The target was a DUF3303 domain-containing protein from a Chloroflexota bacterium.

Target sequence: MLNLVFRYQNETQANAEFKRQVEYLKEGPGIEVVRAEWRNADDGLWGFAVQGTGSEGNTVCGFAGVRGNTLTILVVDGPPDPSVEELFGALVERTLQ

Starting nanobody, numbered sequentially along the chain: QVQLQESGGGLVQAGGSLRLSCAASGSIRNIIDMDWDRQAPGKQRELVATITNSGSTDYADSVKGRFTISRDNAKNTVYLQMNSLKPEDTAVYYCNAWVVTRGSSFNDYWGQGTQVTVSS

The predicted pose of the binder on its target:
Amino acid sequence: MLNLVFRYQNETQANAEFKRQVEYLKEGPGIEVVRAEWRNADDGLWGFAVQGTGSEGNTVCGFAGVRGNTLTILVVDGPPDPSVEELFGALVERTLQ
Amino acid sequence: QVQLQESGGGLVQAGGSLRLSCAASGSIRNIIDMDWDRQAPGKQRELVATITNSGSTDYADSVKGRFTISRDNAKNTVYLQMNSLKPEDTAVYYCNAWVVTRGSSFNDYWGQGTQVTVSS
């Protein structure tokens, strides 16, 4: 499990890094993406989540989210078990609050 | 599916002012950032100004204090007020927007550009 929080000097810097992270999640190496979803809220949060399969058949889930000057990156990796996706969902929901 | 249309370019004498507009239309769920870039003949395109959906702005050093970016989120429109224009500001000005579409794709979109020419 990886949970990283970055704070930037301003929103434009946070948004620039968020854009790079979204592109990485969409087409980065190591994940065959099965599901992708935009998550956003009225308070100015923008989030992008992917769920997929790693090279060893493992479940890999990734999320990038930006709110104001703060960027959050989540990665959850585990066996092909529904609990991996459930943990990921709970972490994303906590970030969206 | 998303289109950006610039307007407001033209010929102006040094020291003058112009106001550029860029309207985004199409299948737009939301726009994260809107930017103005410019490209002079024989030079690389450069970022001039950016504005976030909350109204935070950033500017290239060469235009600080002279140019002001603003946006009207209800109209999906961004503006660039250009004051104290110099011959060095002569360029094609491009609008760029980072858009989440209603089909949930995320891409940047560019207008075709509008010419600004500043004569001495």

All structures were computer models, and all binding effects were predicted from them rather than measured.

## Mutant 1: N30->G

The predicted effect of N30->G on binding was positive. In the binder's CDR1, N30 had packed against target W46, which glycine only grazed. Lost contact does not explain a gain, though glycine may have let the loop settle more comfortably. This mutant became the current lead.

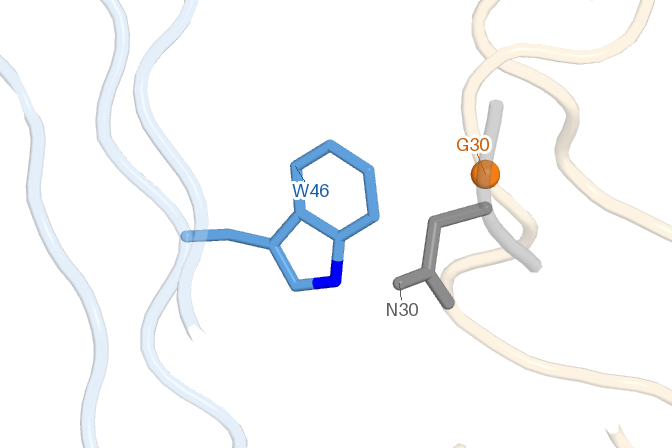
N30->G beside target W46, with the old side chain gray, the new one orange and target residues blue. Here and below, any dashes link polar atoms that lie close in one sampled model; the text goes by what most predictions agree on, which may be fewer bonds.

## Mutant 2: R29->S/V100->M

With R29->S/V100->M, the binder likely ranked above the current lead. Serine gave up a CDR1 hydrogen bond to target N40. In CDR3, the longer methionine kept valine's contacts with target W38 and W46 and reached A36 and E37, while binder F106 moved from target W38 onto F18 and F48. Broader nonpolar packing may have helped, and both substitutions were kept.

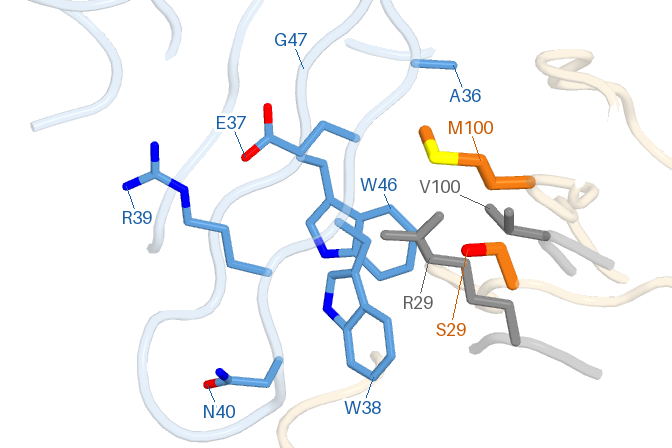
R29->S/V100->M near target A36, E37, W38, N40 and W46.

## Mutant 3: S54->Y

S54->Y brought a large predicted loss of affinity. The CDR2 serine had hydrogen-bonded to target E11, and with tyrosine no reliable complex emerged. The ring was probably too bulky to place its hydroxyl where serine's had been.

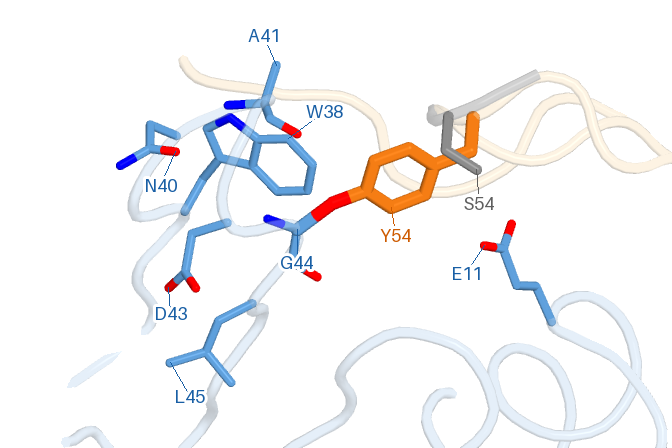
S54->Y near target E11, D43 and G44.

## Mutant 4: W98->F

W98->F in CDR3 was expected to lower affinity sharply. Tryptophan had rested against target K19 and E23, whereas phenylalanine lay against F18, K19 and V22. The salt bridge to target K19 passed from binder D33 to D108, and binder M100 lost target A36 and E37. The smaller ring apparently failed to support the surrounding contacts.

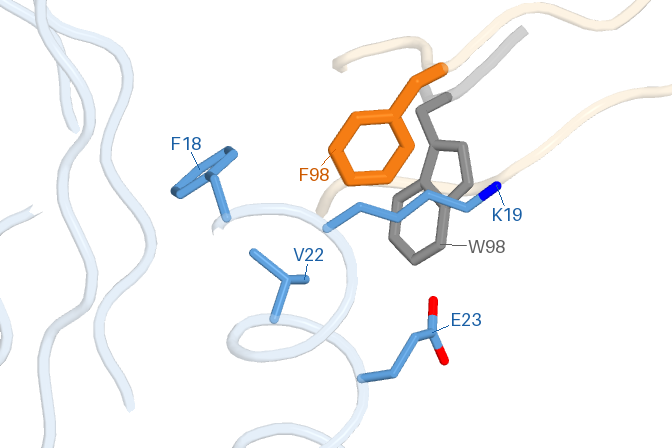
W98->F among target F18, K19, V22 and E23.

## Mutant 5: S56->D/F106->Y

When modeled, S56->D/F106->Y appeared to impair binding severely. In CDR2, aspartate hydrogen-bonded to the backbone of target E11 but brought two negative charges together. In CDR3, tyrosine lost phenylalanine's packing against target F18, V22 and F48, and the pose shifted. Either change could have been responsible.

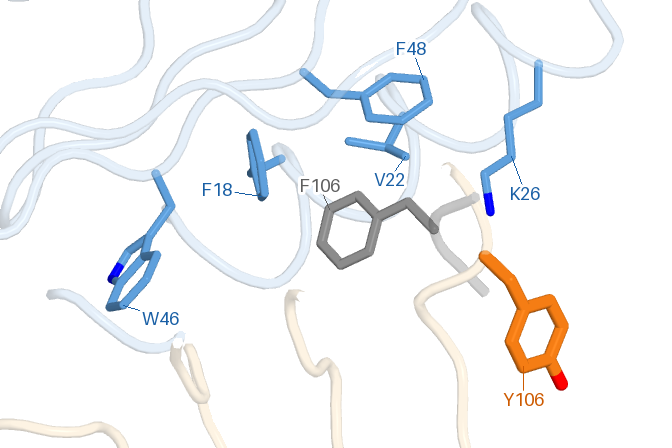
F106->Y near target F18, V22, K26 and F48.

## Mutant 6: I31->T/F106->D

The computed effect of I31->T/F106->D was negative. CDR1 position 31 only brushed target W46 with either side chain. Aspartate, poorly suited to the nonpolar patch that binder F106 had covered, found no stable partner. The pose shifted, and a new hydrogen bond from binder D58 to target T12 evidently did not compensate.

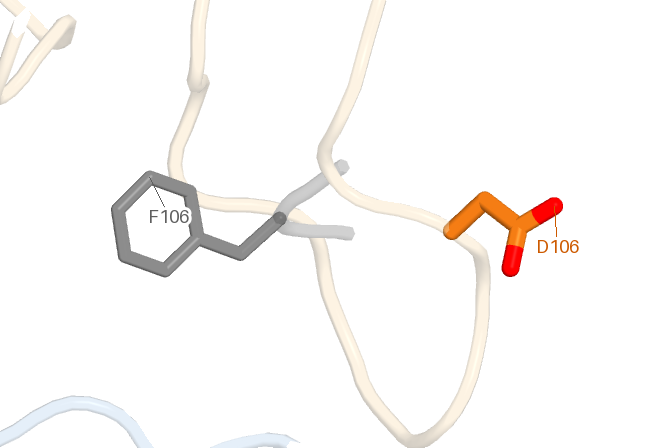
F106->D, with the old binder laid onto the new pose and no target residue close enough to draw.

## Mutant 7: T52->N/S54->R

With T52->N/S54->R, the binder likely ranked far below the current lead. Asparagine kept a hydrogen bond to target E11 but lost threonine's packing against E11 and T12. Arginine formed a salt bridge with E11, yet binder S56 lost its bond to that glutamate and binder N53 left target W46. A close fit of small CDR2 residues seemed to matter more than complementary charge.

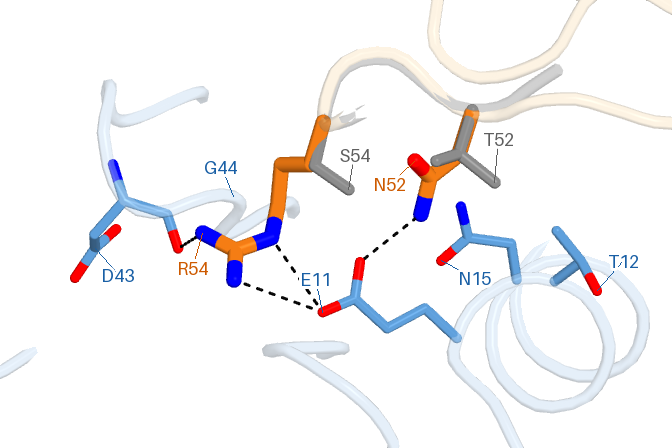
T52->N/S54->R around target E11, T12 and G44.

## Mutant 8: N53->L/F106->R

N53->L/F106->R gave a steep drop in predicted affinity. Binder N53 had leaned on target W46 from CDR2, and F106 had covered target F18, V22 and F48. A charge beside that nonpolar patch may have been costly, but the mutant had no dependable pose from which to judge either substitution.

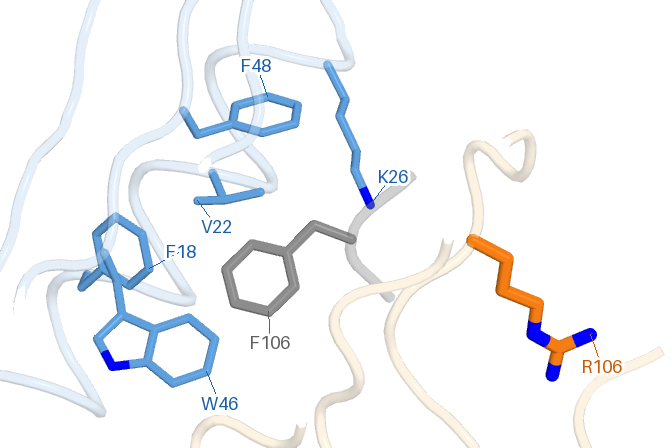
F106->R laid onto the earlier design's pose, near target F18, V22 and F48.

## Mutant 9: I32->F/W98->L

I32->F/W98->L was expected to weaken binding greatly. In CDR1, phenylalanine kept isoleucine's contacts with target N15, F18 and W46 and added K19 and V66. Leucine at 98 held only target K19, losing E23. Since W98->F alone had also fared badly, removing the tryptophan was the likelier cause.

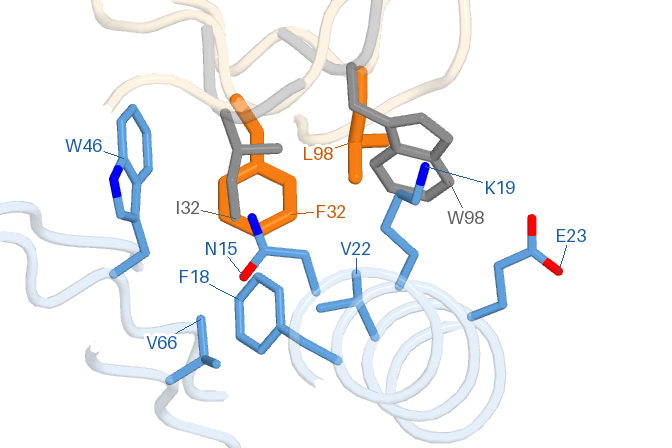
I32->F/W98->L near target N15, F18, K19, E23, W46 and V66.

## Mutant 10: I31->F/S54->A

In the model, I31->F/S54->A appeared to harm binding badly, and no trustworthy pose was found. Alanine removed the hydroxyl that had bonded to target E11, while phenylalanine added bulk at the edge of target W46. The result fitted a need for serine at 54 without isolating it.

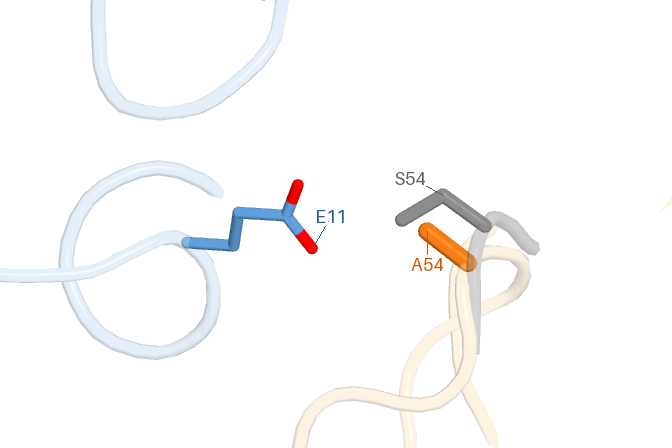
S54->A beside target E11.

## Mutant 11: G30->N/M100->V

The predicted effect of G30->N/M100->V, which restored two starting residues, was negative. Asparagine again packed against target W46, but valine touched only W38, giving up methionine's reach to A36, E37 and W46. Binder F106 also lost target F48. This supported keeping G30 and M100, without separating their contributions.

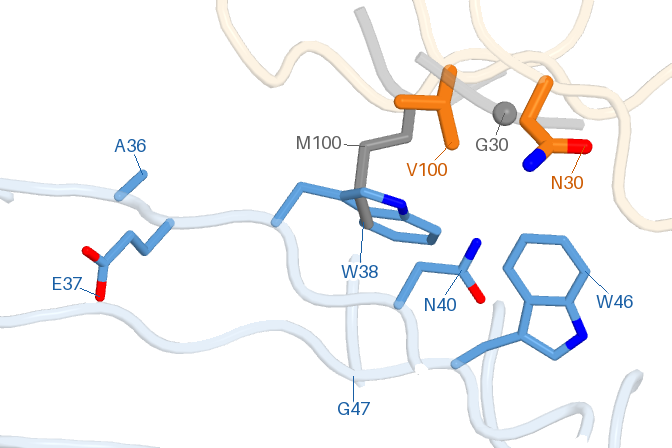
G30->N/M100->V near target A36, E37, W38 and W46.

## Mutant 12: I32->F/S104->R

With I32->F/S104->R, the binder likely outranked the current lead. Phenylalanine again spanned target N15, F18, K19, W46 and V66, this time with binder W98 intact. In CDR3, arginine packed against target A36, which serine had only skimmed, and binder N53 gained a hydrogen bond to target N15. Fuller packing plausibly helped, and the pair was carried forward.

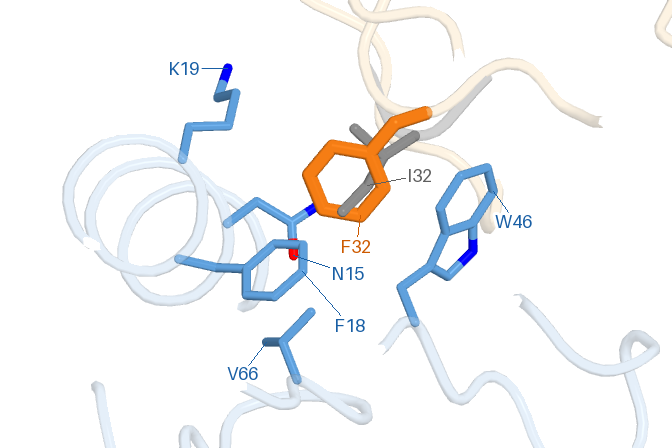
I32->F among target N15, F18, K19, W46 and V66.

## Mutant 13: I31->M/F32->Y

I31->M/F32->Y caused a large loss of predicted affinity, leaving no credible pose. Binder F32 had sat in a largely nonpolar site lined by target F18, W46 and V66, where an added hydroxyl might have lacked room or a partner. Methionine replaced a residue with little target contact, but could have disturbed CDR1.

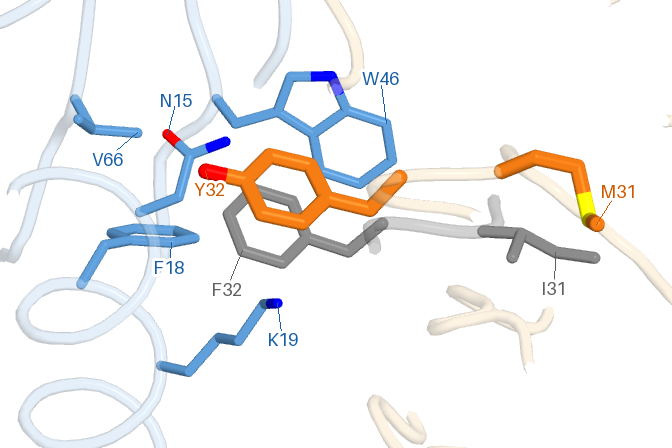
I31->M/F32->Y near target N15, F18, K19, W46 and V66.

## Mutant 14: F106->I

F106->I was expected to lower affinity. Isoleucine touched target W38 and W46 but lost phenylalanine's contacts with F18, V22 and F48 and its backbone hydrogen bond to K26. Binder N53 also lost target N15 and W46, despite a new salt bridge nearby between binder D35 and target K19. Hydrophobicity alone did not seem enough to replace the ring.

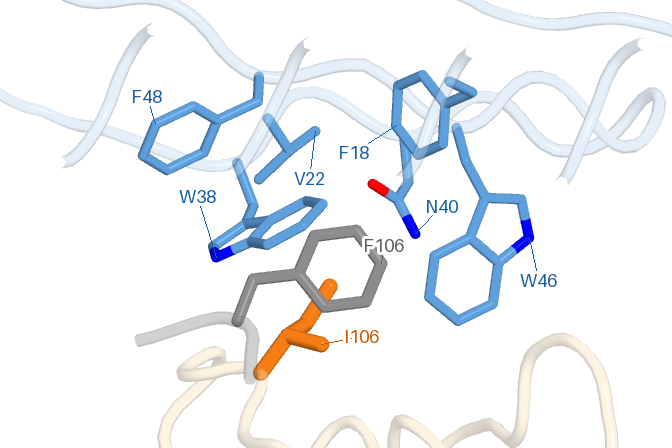
F106->I near target F18, V22, W38, W46 and F48.

## Mutant 15: S29->L/S56->K

As modeled, S29->L/S56->K appeared to impair binding heavily. The backbone of binder S29 had hydrogen-bonded to target W38, and S56 had bonded to target E11. Although lysine complemented that glutamate's charge, no convincing complex formed. Added bulk at either position may have been the problem.

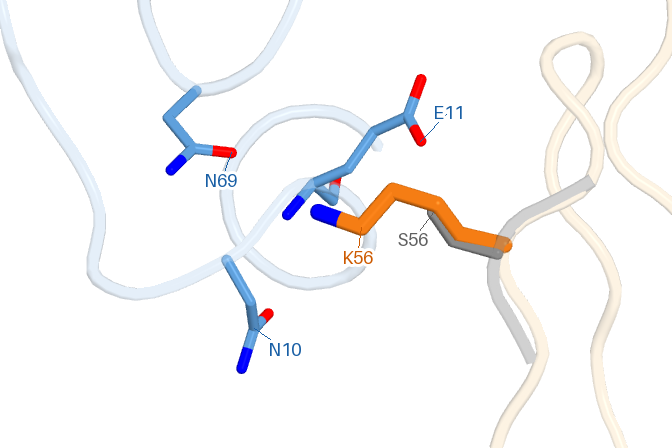
S56->K laid onto the earlier design's pose, near target N10, E11 and N69.

## Mutant 16: S56->A/F106->T

The predicted effect of S56->A/F106->T was positive. Alanine gave up the hydrogen bond to target E11, and threonine made no lasting contact, so neither explained the gain directly. The pose shifted, and binder W98 gained a hydrogen bond to target E23 and packing against W38. That rearrangement may have outweighed the losses, and both substitutions were kept.

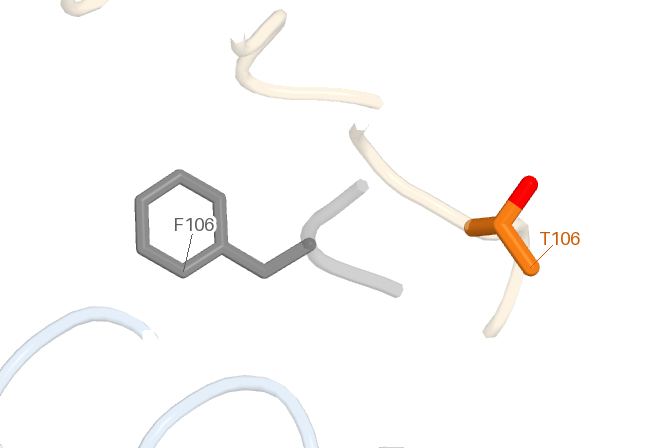
F106->T, with the old binder laid onto the new pose and no target residue close enough to draw.

## What the predictions favored

The best design carried R29->S/N30->G/I32->F/S56->A/V100->M/S104->R/F106->T. It had a confidently modeled interface and was predicted to bind far better than the starting nanobody.

Final sequence: QVQLQESGGGLVQAGGSLRLSCAASGSISGIFDMDWDRQAPGKQRELVATITNSGATDYADSVKGRFTISRDNAKNTVYLQMNSLKPEDTAVYYCNAWVMTRGRSTNDYWGQGTQVTVSS

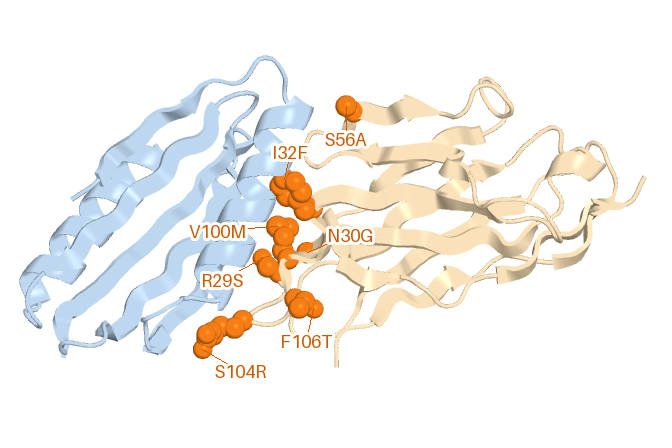
The whole final complex, with the target pale blue, the binder pale orange and side chains that differ from the start as orange spheres.

The predictions favored large, mostly nonpolar side chains at the center: binder F32 against target F18, W46 and V66, W98 against target K19, V22 and W38, and M100 across target W38 and W46. Small residues suited binder positions 29, 30 and 56.

Polar contacts surrounded this core. Binder T52 and S54 hydrogen-bonded to target E11, N53 bonded to target N15, and D33 paired with target K19. In CDR3, T101, G103, R104 and S105 all bonded to target K26, largely through backbone atoms.

The models argued against shrinking W98, replacing S54, or placing charged residues near target E11. Changes at binder position 31 and tyrosine at 32 also fared poorly, though only in pairs. Position 106 seemed to depend on the pose: phenylalanine packed well, and its only favored replacement was threonine, alongside A56, in a rearranged complex.